# Designing a nanobody against a DUF309 protein

The target is a DUF309 domain-containing protein from Planococcaceae.

Target sequence: MHLANHEAFQAYFYHYLVTEDYFECHEVLEELWKEVAPRDKSHLLVAFILVATSMYHWRRGNTKGATKSLTKALVLLEINASEVDSYVDSKKLEQQIQSKLIDISNEEAFSPVVFIVTSGTLAAAIEQFPEKQQVTDALIHRHTLRDRTEVIEARKQALHKRQR

Starting nanobody, numbered sequentially along the chain: EVQLVESGGGLVQPGGSLRLSCTASGMISSSSLMGWYRQAPGNQRELAATILNEDDKFYADSVKGRFTISRDKNTVYLQMNSLKPEDTAVYYCHLLNFRGRGSLESYWGQGTQVTVSS

All structures and binding effects here are computed predictions, not experimental findings.

## In and around CDR2

Should N53Y be a priority when choosing binders to make? No, predicted binding falls sharply. The binder's Asn53, in CDR2, only grazes target Lys68, yet with tyrosine there the model cannot place the nanobody reliably. The ring may be too bulky for the loop, but so faint a contact does not explain the loss.

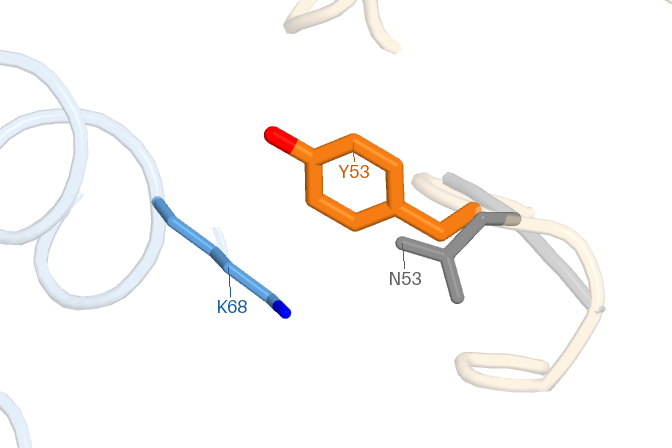
N53Y beside target Lys68, with the old side chain gray, the new one orange and target residues blue. Only one of the repeated predictions is pictured each time, with dashes for its possible hydrogen bonds; the description keeps to bonds found in a majority of the models.

Should we expect D56E/F58I to leave binding intact, or change it? The prediction is a large change for the worse, with no dependable binding mode. In the current lead, still the starting design, Asp56 forms salt bridges with target Lys68 and Lys72, while Phe58 rests against target Lys72, Val75 and Leu76. Glutamate keeps the charge but moves it outward, and isoleucine gives up the flat ring. Either CDR2 swap could be responsible.

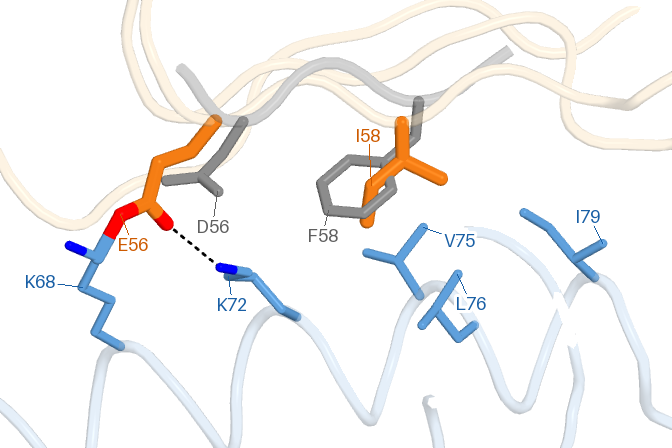
D56E and F58I with target Lys68, Lys72, Val75, Leu76 and Ile79.

Is D56Y/G102T an upgrade over the current lead? No, it is predicted to be a steep downgrade, and no convincing complex emerges. Tyrosine removes the charge that pairs Asp56 with the two target lysines. In CDR3, Gly102 makes a backbone hydrogen bond to target Ser105, which the more restricted backbone of threonine might disturb. This round cannot separate the two effects.

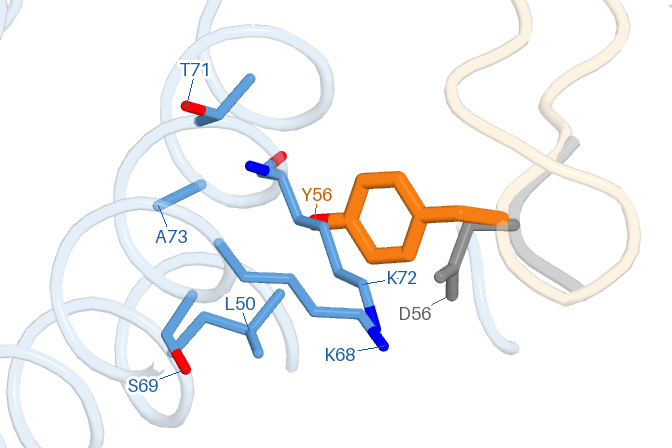
D56Y laid onto the earlier design's pose, with target Leu50, Lys68, Ser69, Thr71, Lys72 and Ala73.

Would you agree that F58Y makes a better binder than the current lead? Disagree: it is predicted to bind far worse, and its placement becomes uncertain. The only addition is a hydroxyl on the binder's Phe58 ring. That polar tip may be poorly accommodated in the greasy patch formed by target Val75, Leu76 and the hydrocarbon stem of Lys72.

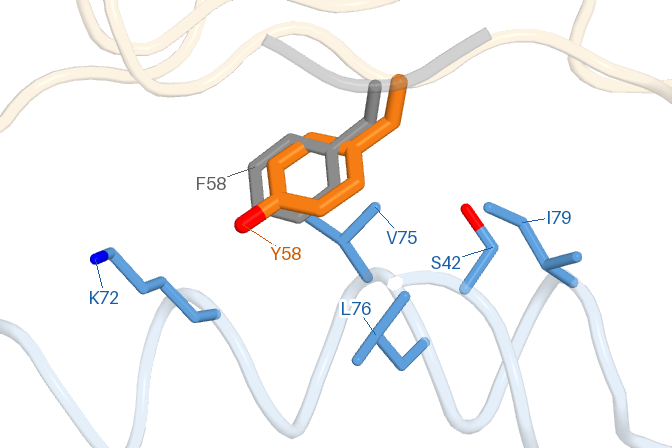
F58Y with target Ser42, Lys72, Val75, Leu76 and Ile79.

Does L52E/L104D weaken binding? Yes, greatly, according to the model, which finds no trustworthy arrangement. The binder's Leu52 in CDR2 lies against target Lys72, and its Leu104 in CDR3 against target Gln98 and Ile102. An acid near a lysine looks attractive, but both swaps trade nonpolar packing for a charge that is costly to bury, a plausible cause at either site.

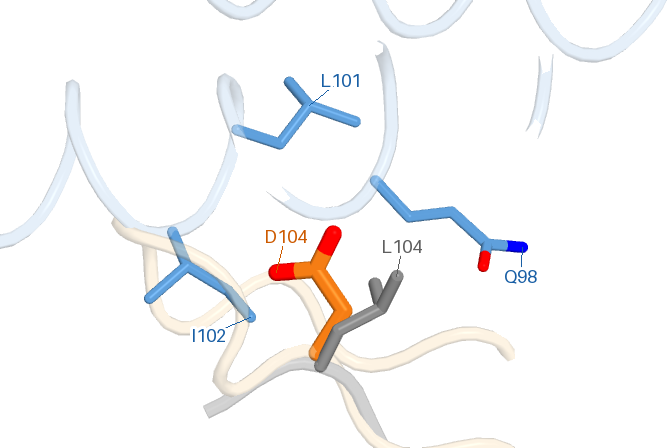
L104D laid onto the earlier design's pose, with target Gln98, Leu101 and Ile102.

## The surface around target Thr71 and Val75

What is the verdict on T50G/F98N: a help, a hindrance, or neither? A hindrance to predicted binding. The binder's Thr50 in CDR2 touches target Val75, whereas glycine holds no lasting contact. Phe98 in CDR3 covers target Thr71 and Leu101, whereas asparagine only brushes Thr67 and Ser105. Binder Arg101 gains a backbone-to-backbone hydrogen bond with target Ser105, and binder Leu104 reaches target Leu101, but these apparently fail to repay the lost packing.

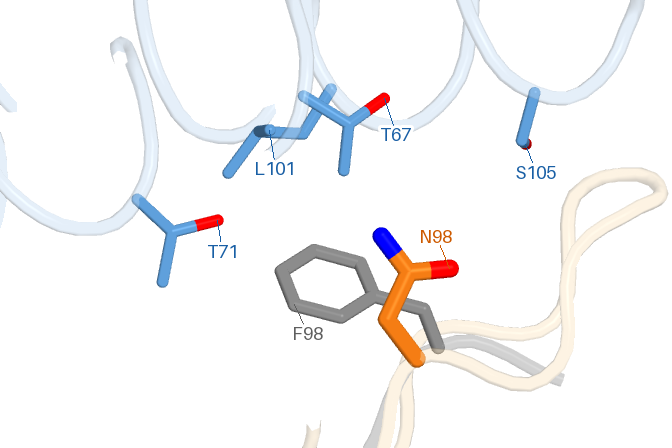
F98N with target Thr67, Thr71, Leu101 and Ser105.

Does F58L deserve priority? No, predicted binding drops heavily and the nanobody has no well-defined position. Leucine is hydrophobic, but it lacks the broad face that Phe58 lays across target Lys72, Val75 and Leu76. Together with F58Y, this suggests that the site wants a large, flat side chain without a hydroxyl.

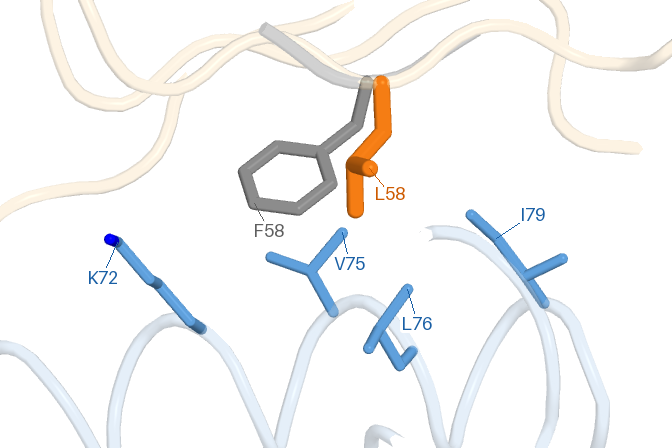
F58L with target Lys72, Val75, Leu76 and Ile79.

## CDR1 and CDR3 near target Thr67

Will S31I leave binding as it is, or change it? It changes predicted binding for the better. The binder's Ser31 in CDR1 barely reaches target Thr67 and Thr71, while isoleucine settles against Thr67. The larger nonpolar side chain probably fills space beside the threonine's methyl group. This swap is carried into the current lead.

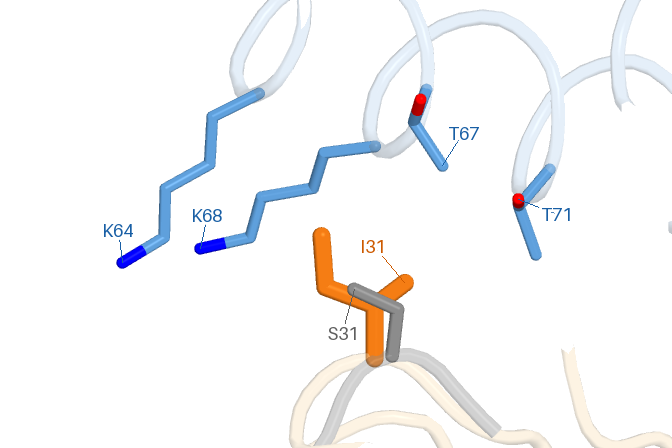
S31I with target Lys64, Thr67, Lys68 and Thr71.

Is E54D/F98I a step up from the current lead? Yes, the model rates it an upgrade. Binder position 54 in CDR2 has no persistent target contact with either acid. Ile98 keeps the contact with target Thr71 but loses the one Phe98 had with Leu101. Elsewhere, the binder's framework Lys64 gains a salt bridge to target Asp40, and its Arg99 a backbone hydrogen bond to target Ser105. A small repositioning may explain the gain, though neither swap can take the credit alone. Both are kept.

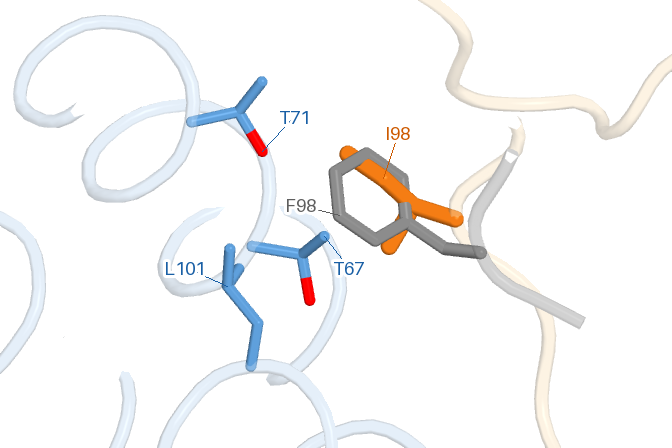
F98I with target Thr67, Thr71 and Leu101.

Suppose someone claims that R99L beats the current lead: should we agree? No, predicted binding is about equal. The backbone of binder Arg99 in CDR3 hydrogen-bonds to target Ser105, while leucine only skims that residue. Neither this bond nor the arginine's charge seems essential. The current lead keeps Arg99.

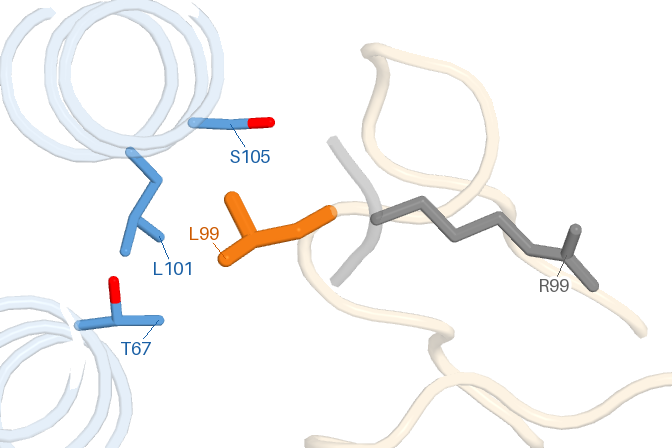
R99L with target Thr67, Leu101 and Ser105.

## Across the three binding loops

Does F58W/G102Y weaken binding? No, it is predicted to strengthen it. The binder's Trp58 retains the contacts of phenylalanine with target Lys72, Val75 and Leu76, and extends to Ile79, consistent with a preference for a broad ring. Gly102, whose backbone bonds to target Asn106 in the current lead, becomes a tyrosine that only grazes target Ile102.

Binder Gly100 now supplies a backbone hydrogen bond to Asn106, and Ile98 reaches target Leu101. Binder Lys64 loses its links to target Asp40 and Ser42, and Arg99 its bond to Ser105. Wider packing may outweigh these losses, but the round does not isolate either swap. Both join the current lead.

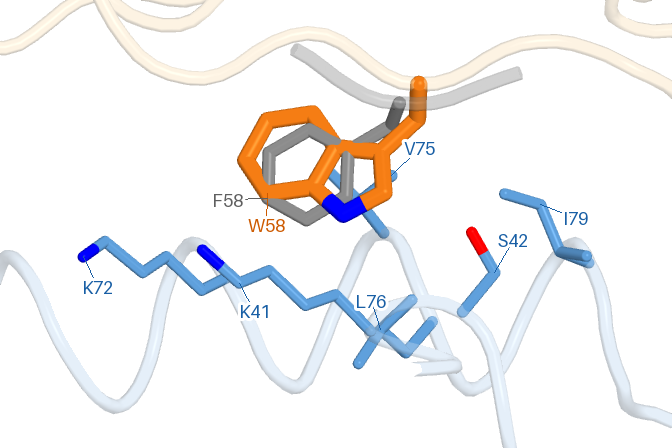
F58W with target Lys41, Ser42, Lys72, Val75, Leu76 and Ile79.

Is D56Y/I98F a help, a hindrance, or neither? A major hindrance in the prediction, leaving no credible docked structure. The binder gives up the salt bridge from Asp56 to target Lys72, and replaces Ile98, which now nestles against target Thr67, Thr71 and Leu101. Phenylalanine was tolerated at 98 earlier, and both rounds containing D56Y fare badly. Suspicion therefore falls on the lost acid, although the ring might also crowd the revised interface.

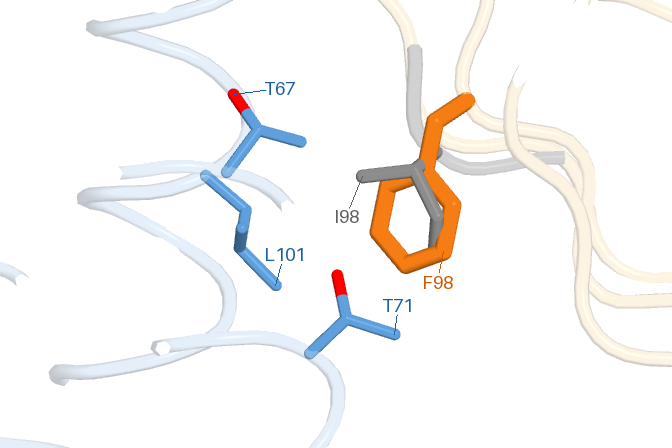
I98F laid onto the earlier design's pose, with target Thr67, Thr71 and Leu101.

Should I31S/Y102L move up the list of binders to make? No, predicted binding falls a long way. The binder's Ile31 sits against target Thr67 and Lys68, whereas serine only brushes Thr67 and Thr71. Leucine at binder position 102 makes the same faint contact with target Ile102 as tyrosine. Binder Leu52 also loses its packing on target Lys72, and Ile98 on Thr67. This fits the earlier benefit of S31I and suggests that Ile31 helps seat other residues, though Y102L may contribute.

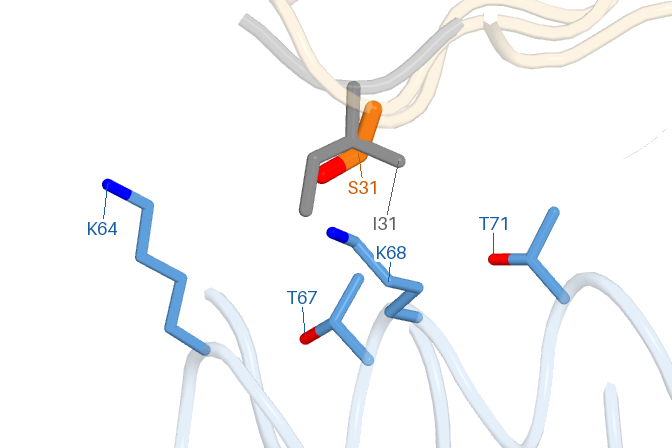
I31S with target Lys64, Thr67, Lys68 and Thr71.

Can we expect binding to stay intact with L52Y/L96D, or to change? It is predicted to become much worse, with no settled orientation on the target. The binder's Leu52 fits against target Thr71 and Lys72, where tyrosine may be too large. Leu96 in CDR3 scarcely touches target Leu74, but aspartate would put a charge near that nonpolar residue and might unsettle the loop. The blame cannot be divided.

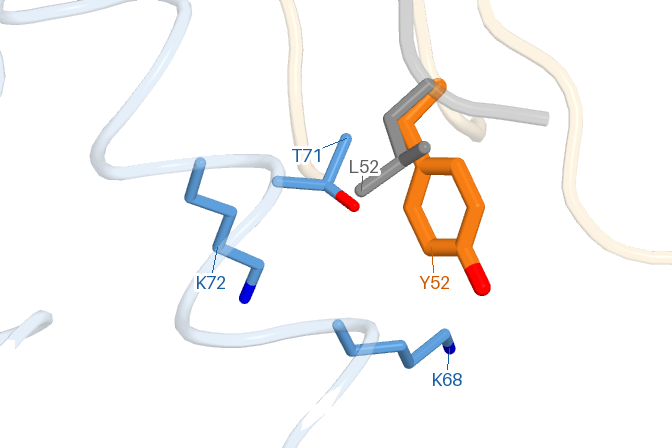
L52Y laid onto the earlier design's pose, with target Lys68, Thr71 and Lys72.

Is L96I/L104I an upgrade over the current lead? No, it is a severe predicted downgrade, and the model cannot position the binder with confidence. Leu96 lies at the edge of target Leu74, while Leu104 contacts target Gln98, Leu101 and Ile102. Isoleucine matches leucine in size but branches nearer the backbone, so side-chain shape or CDR3 conformation probably matters at one or both positions.

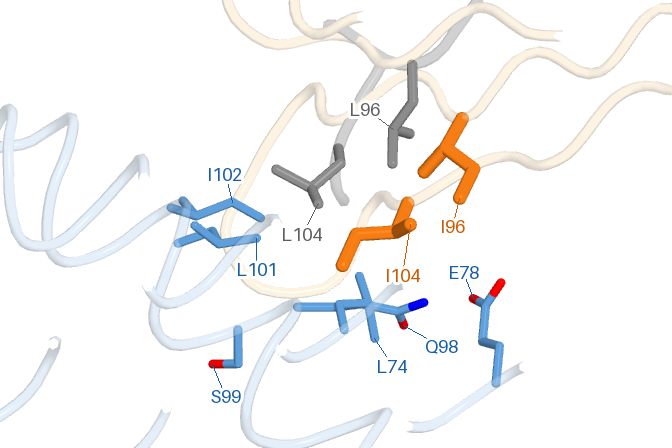
L96I and L104I with target Leu74, Glu78, Gln98, Ser99, Leu101 and Ile102.

## What the target wants from a binder

The best design carries S31I/E54D/F58W/F98I/G102Y. It is predicted to bind far better than the starting nanobody, through a confidently modelled interface.

Final sequence: EVQLVESGGGLVQPGGSLRLSCTASGMISSISLMGWYRQAPGNQRELAATILNDDDKWYADSVKGRFTISRDKNTVYLQMNSLKPEDTAVYYCHLLNIRGRYSLESYWGQGTQVTVSS

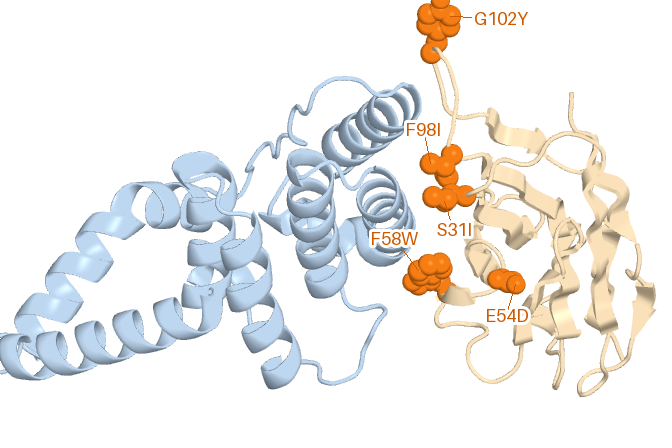
The whole final complex, with the target pale blue, the binder pale orange and side chains that differ from the start as orange spheres.

The predictions favor close, mostly nonpolar packing along the target helix from Thr67 to Ile79. On the binder, that means isoleucine at 31 against Thr67 and Lys68, leucine at 52 against Thr71 and Lys72, and a broad aromatic ring at 58, tryptophan in the best design. Binder Leu33, Leu47 and Thr50 complete this surface. Binder Asp56 supplies a salt bridge to target Lys72, and framework Tyr37, never varied, a hydrogen bond to target Glu78.

In CDR3, they favor a hydrophobic residue at 98 bridging target Thr71 and Leu101, and leucine at 104 against target Gln98, Leu101 and Ile102. The backbone of binder Gly100 bonds to target Asn106, while position 99 accepts arginine or leucine.

The predictions argue against tyrosine at binder position 53, tyrosine or leucine at 58, and a return to serine at 31. On the weaker evidence of paired swaps, they also discourage replacing Asp56, stripping the packing from 50 and 98, or putting charges or differently shaped side chains in place of the leucines at 52, 96 and 104.